The target is a DUF2190 domain-containing protein from a Vulcanimicrobiota bacterium.

Target sequence: MPPAGTFILVNGAVANPMYVTLDQLQKMRPISITQKVSGHGILTVTGVALPAVINLAQPTVTGGTDTSPSAYACVTGLSSQTAIVAFPEFERSFGGKLVLLAYLINGKPPKTGAATLIVQGDASGGRFIEGVTHILIVQPSPSP

Starting binder: SDDDDFDDDERLAIRLFMEGILSAAQQPTDAARRRALSRAADQALEIFGDLSKKVRRAIARRLRASLPRVPKKLHPVIRKIIRRLEAADQ

Computed backbone of the complex, before any changes:
Amino acid sequence: MPPAGTFILVNGAVANPMYVTLDQLQKMRPISITQKVSGHGILTVTGVALPAVINLAQPTVTGGTDTSPSAYACVTGLSSQTAIVAFPEFERSFGGKLVLLAYLINGKPPKTGAATLIVQGDASGGRFIEGVTHILIVQPSPSP
Amino acid sequence: SDDDDFDDDERLAIRLFMEGILSAAQQPTDAARRRALSRAADQALEIFGDLSKKVRRAIARRLRASLPRVPKKLHPVIRKIIRRLEAADQ
């Protein structure tokens, strides 16, 4: 049995649903940021941009890579805590904040699982999702 | 029932295995479905390579139960996955 939280299912509105492992994250381009996280103090984290991970699964959302204002990722961790990250939050056309799947926190692996969700600029810890296991890509259909 | 004995990690593994496979089966064309199923199954069996006999049987049972809702053309691929799960019993 692999340790819980060492892999992430990426599915939903994607052409290639897949599992992403810690080893795969560590081979992708690292990004580091320092940010105060309510309840955790000032953290320096290293991880992979959430859109880079989503792109591995080839999202099928309309509007292309830069213009998907109706799409979002539903990110779930080991505690079943779930957060939503809308695609515009990290798209360059809409300001491009950093949203990371962090595999290092203050130079060490996260306490729980392989990856923690960090959203740049959040004043609250409510989207600090530990042990990410699932990223569901959603694009609601317009009403007819 | 057999499902009452699973711990939280086992339940998660069963759910994520099933969700990955069923998502692959829902691609828009038969070619995309076959490719996605083959890839997702190979990844899942590699990642979950040390699944216990109990967990593998639970996944196989759920895949069998899903067959009426899956196009018949995909049944051979799904039955191959079931055989791979059951053949790894030792």

Every structure and binding outcome described here is a computational prediction, not a measurement.

## Variant 1

The starting binder is the first template, the design that each variant modifies and is compared with. Its Glu10, in helix 1, rests against target Met1. When Glu10→Gln is applied, contact with the target is predicted to strengthen. Gln10 still meets Met1, and binder Gln43 now packs against target Tyr19. A neutral amide may suit the nonpolar methionine better than a charge does. This variant becomes the template.

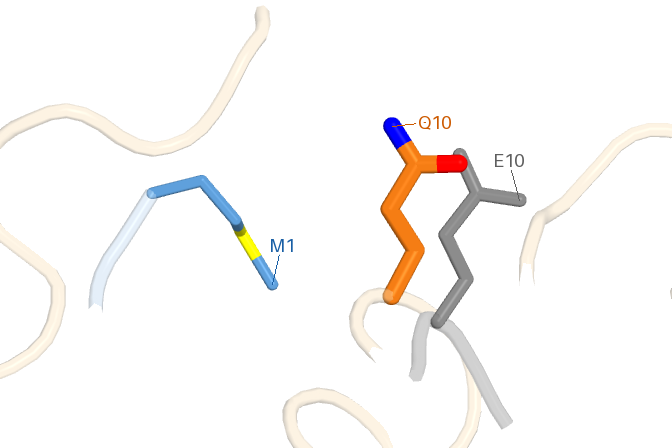
Glu10→Gln beside target Met1, with the old side chain gray, the new one orange and the target blue. Only one of the repeated predictions is pictured each time, with dashes for its possible hydrogen bonds; the text counts only contacts that most of the models share.

## Variant 2

Gly20→Ala/Ile47→Val/Phe48→Met alters both contacting helices. Gly20 grazes target Leu9, Pro17 and Tyr19. In helix 2, Ile47 and Phe48 both meet target Phe7 and Tyr19, with Ile47 also reaching Thr21 and Phe48 reaching Pro2. The complex is likely far looser than the template's. No reliable binding mode emerges. Alanine may crowd a space that fits only glycine, but the substitutions cannot be separated here.

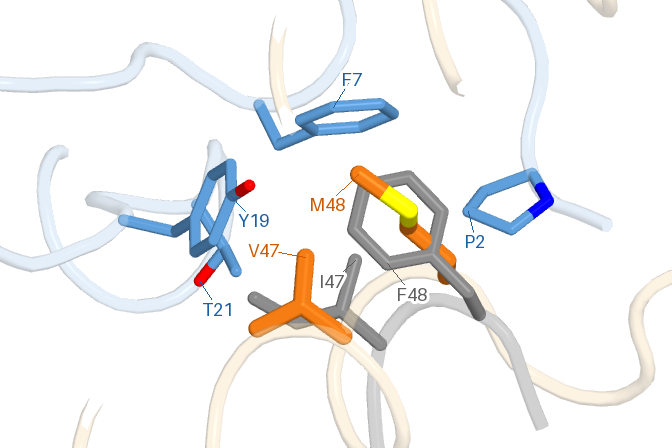
Ile47→Val/Phe48→Met with target Pro2, Phe7, Tyr19 and Thr21.

## Variant 3

Asp9→Asn/Gly20→Ala pairs the same glycine substitution with one in helix 1 at Asp9, which brushes target Met1 and Ala4. It is predicted to reduce affinity sharply. Again the binder finds no dependable placement. The shared Ala20 is the natural suspect: even a methyl group could hold helix 1 away from the target.

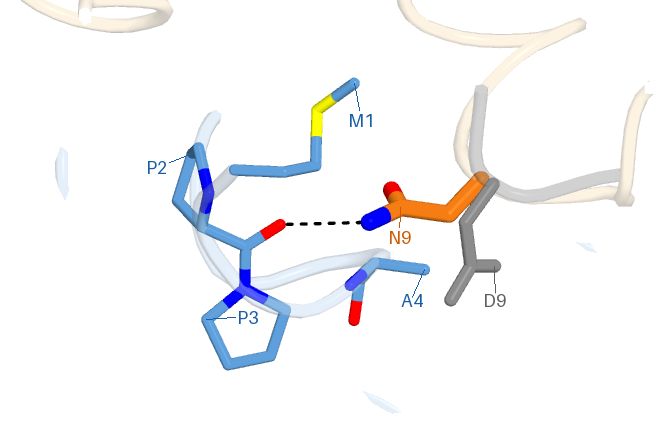
Asp9→Asn with target Met1, Pro2, Pro3 and Ala4.

## Variant 4

In Ala40→Val/Phe48→Met/Ala88→Gly, the original Ala40 of helix 2 only skims target Pro17 and Tyr19, Phe48 lies against Pro2, Phe7 and Tyr19, and Ala88 in helix 4 makes no lasting contact. The modelled binder holds the target much more firmly.

Val40 packs against Pro17 and Tyr19, Met48 keeps Phe7 and Tyr19, and Gly88 stays out of the interface. Binder Arg39 now engages target Asn16 and hydrogen-bonds to the Pro17 backbone, while binder Asp9 settles on Ala4. Valine plausibly fills a gap, although no substitution earns the credit alone. All three enter the template.

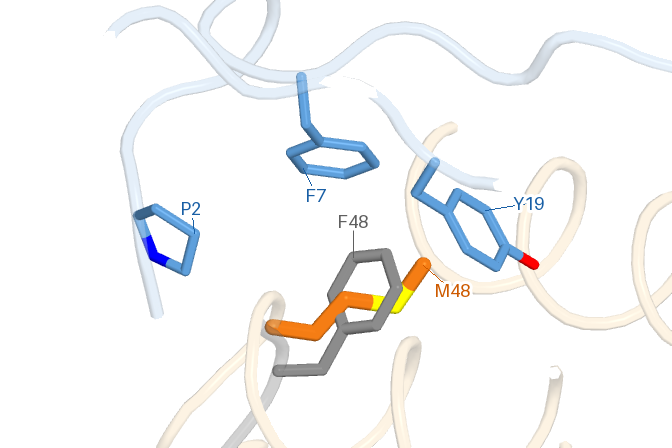
Phe48→Met with target Pro2, Phe7 and Tyr19.

## Variant 5

Leu16→Trp/Gln43→Ile replaces two residues that hydrogen-bond to target Tyr19. Leu16 does so through its own backbone while covering target Phe7 and Leu9; Gln43 bonds to the tyrosine's backbone and packs against it. The predicted outcome is a large loss of engagement. The complex has no well-defined arrangement. Tryptophan may be too bulky, and the isoleucine side chain cannot hydrogen-bond.

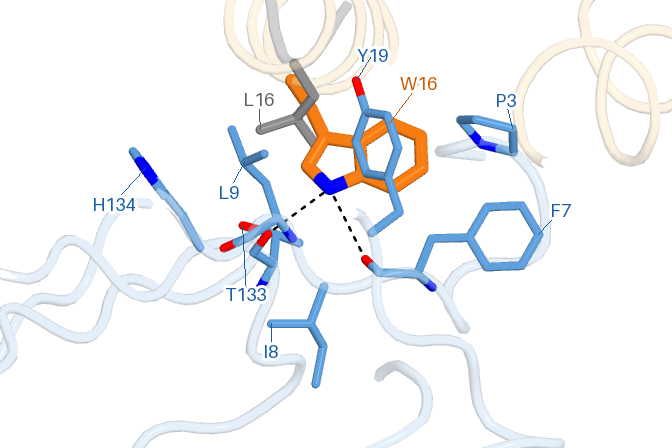
Leu16→Trp with target Phe7, Leu9, Tyr19, Thr133 and His134.

## Variant 6

Asp9 touches target Ala4, and Gln43 binds the backbone of target Tyr19. When Asp9→Leu/Gln43→His is applied, contact should weaken greatly. The new leucine keeps Ala4, and His43 packs against target Met18 and Tyr19 without the hydrogen bond. Binder Arg39, Ala44 and Ile47 also lose interactions. Histidine may lack the reach and flexibility that let glutamine anchor helix 2.

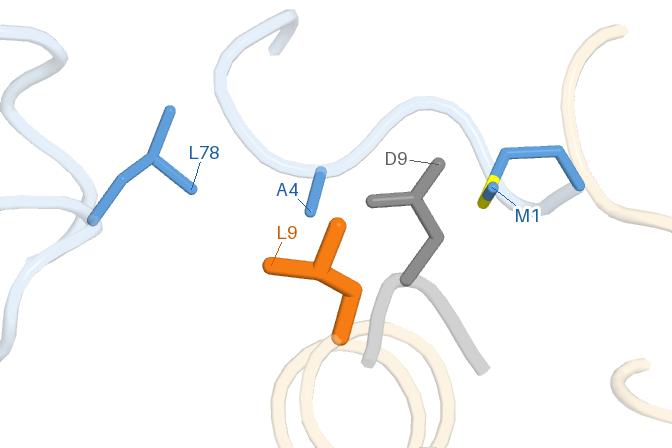
Asp9→Leu with target Met1, Ala4 and Leu78.

## Variant 7

Glu19→Tyr/Gly20→Asn/Arg39→Asp changes binder Glu19, which grazes target Leu9 and Asn11; Gly20, close to target Leu9 and Tyr19; and Arg39, which hydrogen-bonds to Asn16 and the Pro17 backbone. The complex is likely much looser. No convincing placement is found. Asparagine adds bulk at the glycine site, and short, acidic aspartate is unlikely to replace arginine as a hydrogen-bond donor.

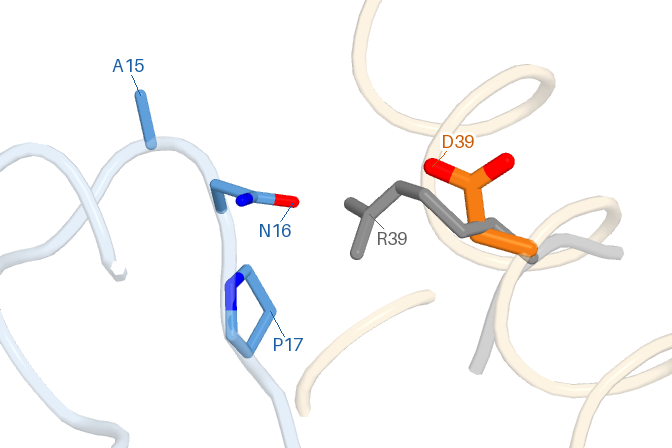
Arg39→Asp, laid onto the template's pose, with target Ala15, Asn16 and Pro17.

## Variant 8

Gln10→Arg/Leu16→Thr/Phe17→Tyr lies wholly in helix 1, where Gln10 meets target Met1, Leu16 covers Phe7 and Leu9, and Phe17 lightly touches Tyr19. It is predicted to lower affinity substantially. Arg10 retains Met1 and the Tyr17 backbone bonds to target Tyr19, but Thr16 keeps only Phe7. Binder Arg39, Val40 and Ala44 lose contacts too. Threonine is probably too short and polar for this hydrophobic patch.

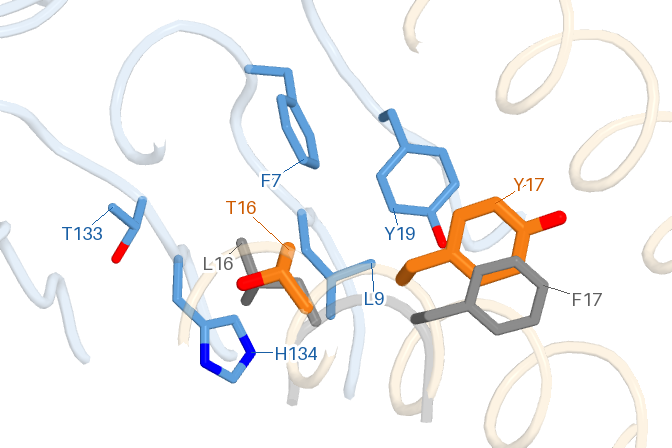
Leu16→Thr/Phe17→Tyr with target Phe7, Leu9, Tyr19, Thr133 and His134.

## Variant 9

Glu19→Arg/Ser23→Val alters the glutamate bordering target Leu9 and Asn11 and the helix 1 serine lying against Asn11 and Pro17. The binder is expected to hold the target far less firmly. Its position becomes uncertain. Branched, nonpolar valine may fit poorly beside Asn11, though the charge reversal could also contribute.

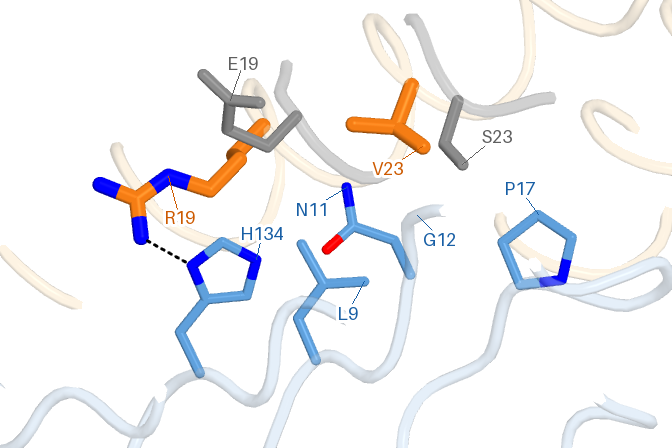
Glu19→Arg/Ser23→Val with target Leu9, Asn11, Gly12, Pro17 and His134.

## Variant 10

Ala13→Tyr/Ile47→Gln/Asp50→Tyr replaces helix 1 Ala13, which rests on target Met1; Ile47, which spans Phe7, Tyr19 and Thr21; and loop residue Asp50, which brushes Met1. The computed outcome is a loss of engagement.

Tyr13 packs against target Met1, Pro2 and Phe7 and bonds to the backbone from Pro2 to Ala4, while Tyr50 meets Met1. However, Gln47 keeps only Thr21, and Arg39 loses its Asn16 packing and Pro17 bond. New contacts at a probably flexible terminus apparently cannot repay these losses.

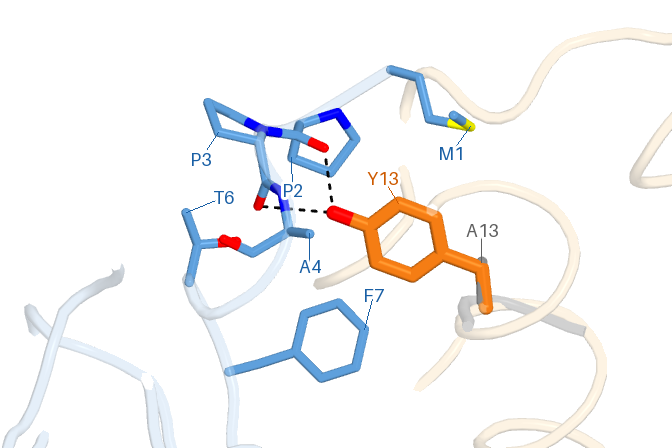
Ala13→Tyr with target Met1, Pro2, Pro3, Ala4 and Phe7.

## Variant 11

Asp9 contacts target Ala4, Val40 covers Pro17 and Tyr19, and Ile47 spans Phe7, Tyr19 and Thr21. When Asp9→Ser/Val40→Ala/Ile47→Phe is applied, contact should weaken markedly. Ser9 only grazes the target, Ala40 makes no stable contact, Phe47 loses Phe7, and Arg39 releases the Pro17 backbone. This supports a space-filling role for Val40 without isolating it.

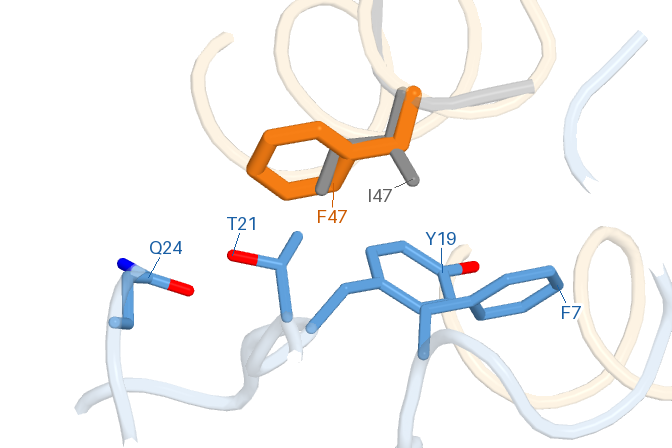
Ile47→Phe with target Phe7, Tyr19, Thr21 and Gln24.

## Variant 12

Glu19→Tyr/Ser23→Leu/Ile47→Leu enlarges the binder residues facing target Leu9, Asn11 and Pro17 and reshapes the one facing Phe7, Tyr19 and Thr21. The complex is likely far looser. No trustworthy binding geometry results. Crowding at position 23 is plausible, so little can be concluded about leucine at 47.

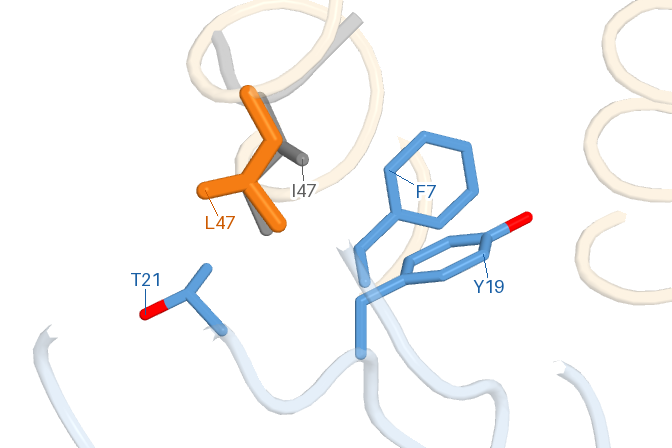
Ile47→Leu with target Phe7, Tyr19 and Thr21.

## Variant 13

Gly20→Ala/Ser23→Arg changes two small residues a helical turn apart, one near target Leu9 and Tyr19, the other against Asn11 and Pro17. It is predicted to reduce affinity severely. The binder has no settled orientation, consistent with this face of helix 1 needing to lie very close to the target.

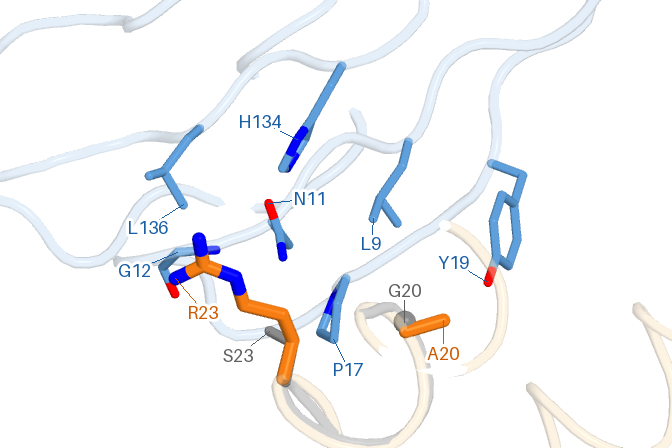
Gly20→Ala/Ser23→Arg, laid onto the template's pose, with target Leu9, Asn11, Pro17 and Tyr19.

## Variant 14

Val40→Phe/Gln43→Val alters the helix 2 residues that cover target Pro17 and Tyr19 and bond to the Tyr19 backbone. The modelled binder holds the target much less firmly. It cannot be placed reliably. Phenylalanine may overfill the space at 40, while valine at 43 removes the hydrogen-bonding amide.

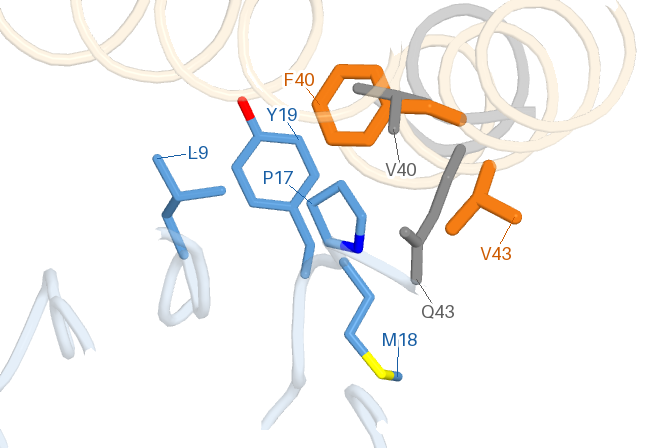
Val40→Phe/Gln43→Val with target Leu9, Pro17, Met18 and Tyr19.

## Variant 15

Ser23→Gly/Gln27→Arg/Leu51→Ile replaces the serine against target Asn11 and Pro17 and two loop residues: Gln27, which touches Ala15 and bonds to the Val14 backbone, and Leu51, which rests on Met1. The predicted outcome is a large loss. Gly23 loses steady contact, Arg27 keeps the bond but not the packing, and Ile51 only skims Met1. Contacts shift elsewhere too. Smallness alone may not suffice at 23, since glycine offers no side chain and tends to destabilize helices.

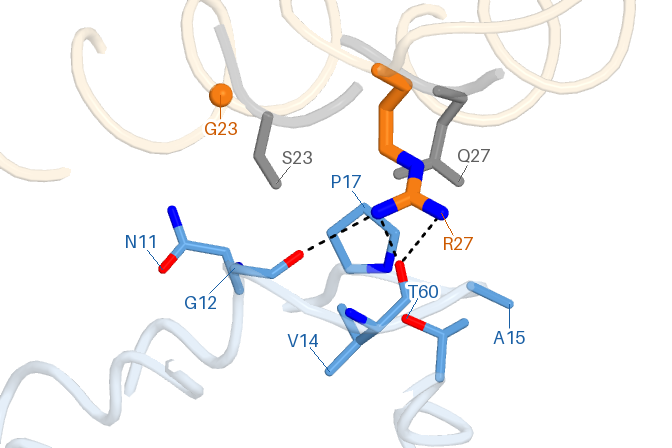
Ser23→Gly/Gln27→Arg with target Asn11, Val14, Ala15 and Pro17.

## Variant 16

Ser23 faces target Asn11 and Pro17, while Asp50 brushes Met1 and Leu51 packs against it. When Ser23→Trp/Asp50→Leu/Leu51→Trp is applied, contact should weaken drastically. No clear binding mode remains. Tryptophan at 23 fits the pattern seen with other large replacements, although the loop substitutions may share responsibility.

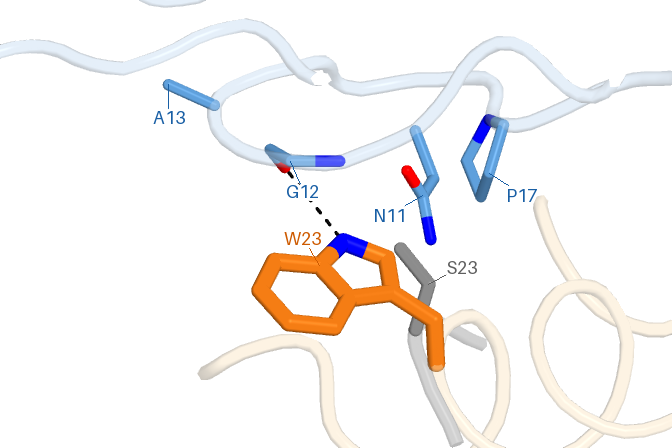
Ser23→Trp with target Asn11, Gly12, Ala13 and Pro17.

## Variant 17

Asp9→Glu/Ile47→Val lengthens the acid touching target Ala4 and shortens the residue spanning Phe7, Tyr19 and Thr21. The complex is likely tighter than the template's. Both new residues keep these partners, and binder Leu16 gains target His134. The contacts do not reveal which substitution helps, but both preserve chemical character. With Val47 and Met48 now accommodated together, Ala20 looks more clearly responsible for the loss in variant 2. Glu9 and Val47 join the template.

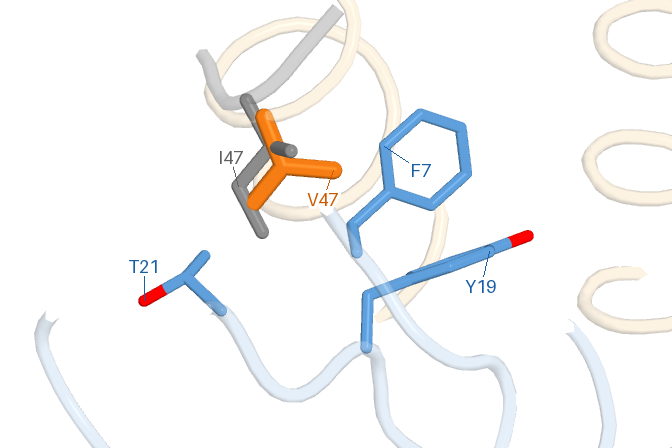
Ile47→Val with target Phe7, Tyr19 and Thr21.

## Variant 18

In the new template, Gln10 grazes target Met1, Arg39 bonds to Asn16 and the Pro17 backbone, and Val40 packs against Pro17. Gln10→Met/Arg39→Lys/Val40→Leu is predicted to reduce affinity greatly. Met10 makes no lasting contact, and Lys39 keeps only the Asn16 bond. Leu40 spreads over target Pro17, Met18 and Tyr19, but binder Ser23 loses Pro17 and Leu12 loses Thr133. Leucine may displace helix 1, and lysine may not bridge partners as arginine's broad guanidinium group can.

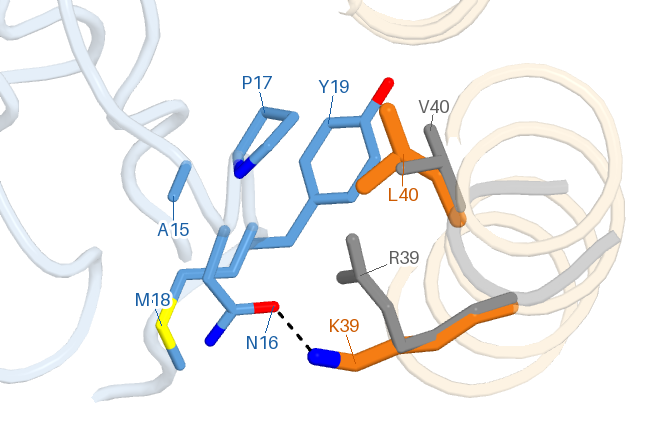
Arg39→Lys/Val40→Leu with target Asn16, Pro17, Met18 and Tyr19.

## Variant 19

Glu9→Leu/Arg39→Lys/Val40→Glu alters the contact with target Ala4, the bonds to Asn16 and Pro17, and the packing on Pro17. The binder is expected to hold the target far less firmly. No credible arrangement emerges. Burying a carboxylate against proline is probably costly, and the other substitutions may add to the penalty.

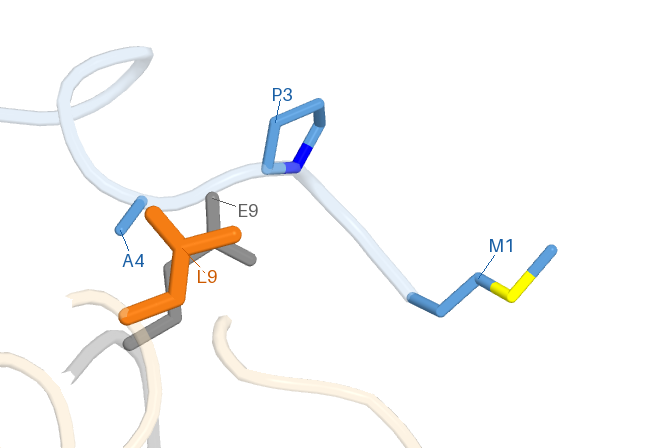
Glu9→Leu with target Met1, Pro3 and Ala4.

## The resulting design

Variant 17 is the best design overall and is predicted to bind far better than the starting binder. It carries Asp9→Glu/Glu10→Gln/Ala40→Val/Ile47→Val/Phe48→Met/Ala88→Gly, and its interface is modelled with confidence.

Final sequence: SDDDDFDDEQRLAIRLFMEGILSAAQQPTDAARRRALSRVADQALEVMGDLSKKVRRAIARRLRASLPRVPKKLHPVIRKIIRRLEAGDQ

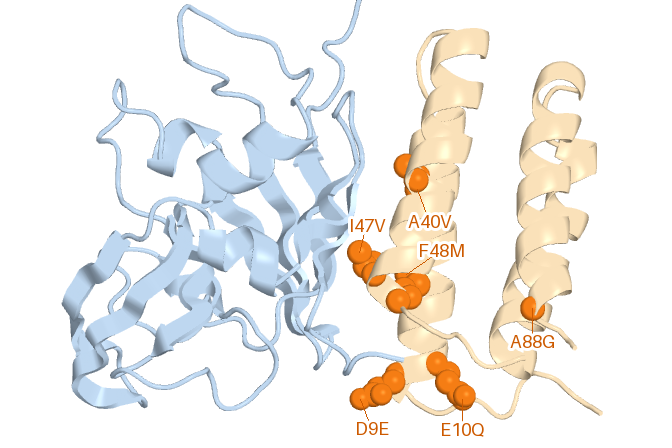
The final complex, with the target pale blue, the binder pale orange and side chains that differ from the start as orange spheres.

## What the target wants

The predictions favor two helices fitted closely around target Phe7, Leu9, Pro17 and Tyr19. Moderate-sized hydrophobic side chains suit this surface: binder Leu16 over Phe7, Leu9 and His134, Val40 on Pro17, Ala44 on Tyr19, and Val47 and Met48 against Phe7 and Tyr19. Binder Gly20 and Ser23 appear to allow the close approach, with the serine also hydrogen-bonding to target Asn11.

The favored polar anchors reach the target's backbone: Gln27 to Val14, Arg39 to Pro17 as well as to residue Asn16, and Gln43 to Tyr19. At the edges, binder Leu12 meets Thr133 and Leu51 meets Met1, with an acid preferred at position 9 and glutamine at 10.

The predictions argue against any side chain at 20, replacing Ser23, Arg39 or Gln43, much larger or more polar residues at 16, 40 and 47, and trading central contacts for terminal ones. Because nearly all substitutions come in combinations, these preferences are inferences, firmest where the same pattern recurs, as at positions 20, 23 and 43.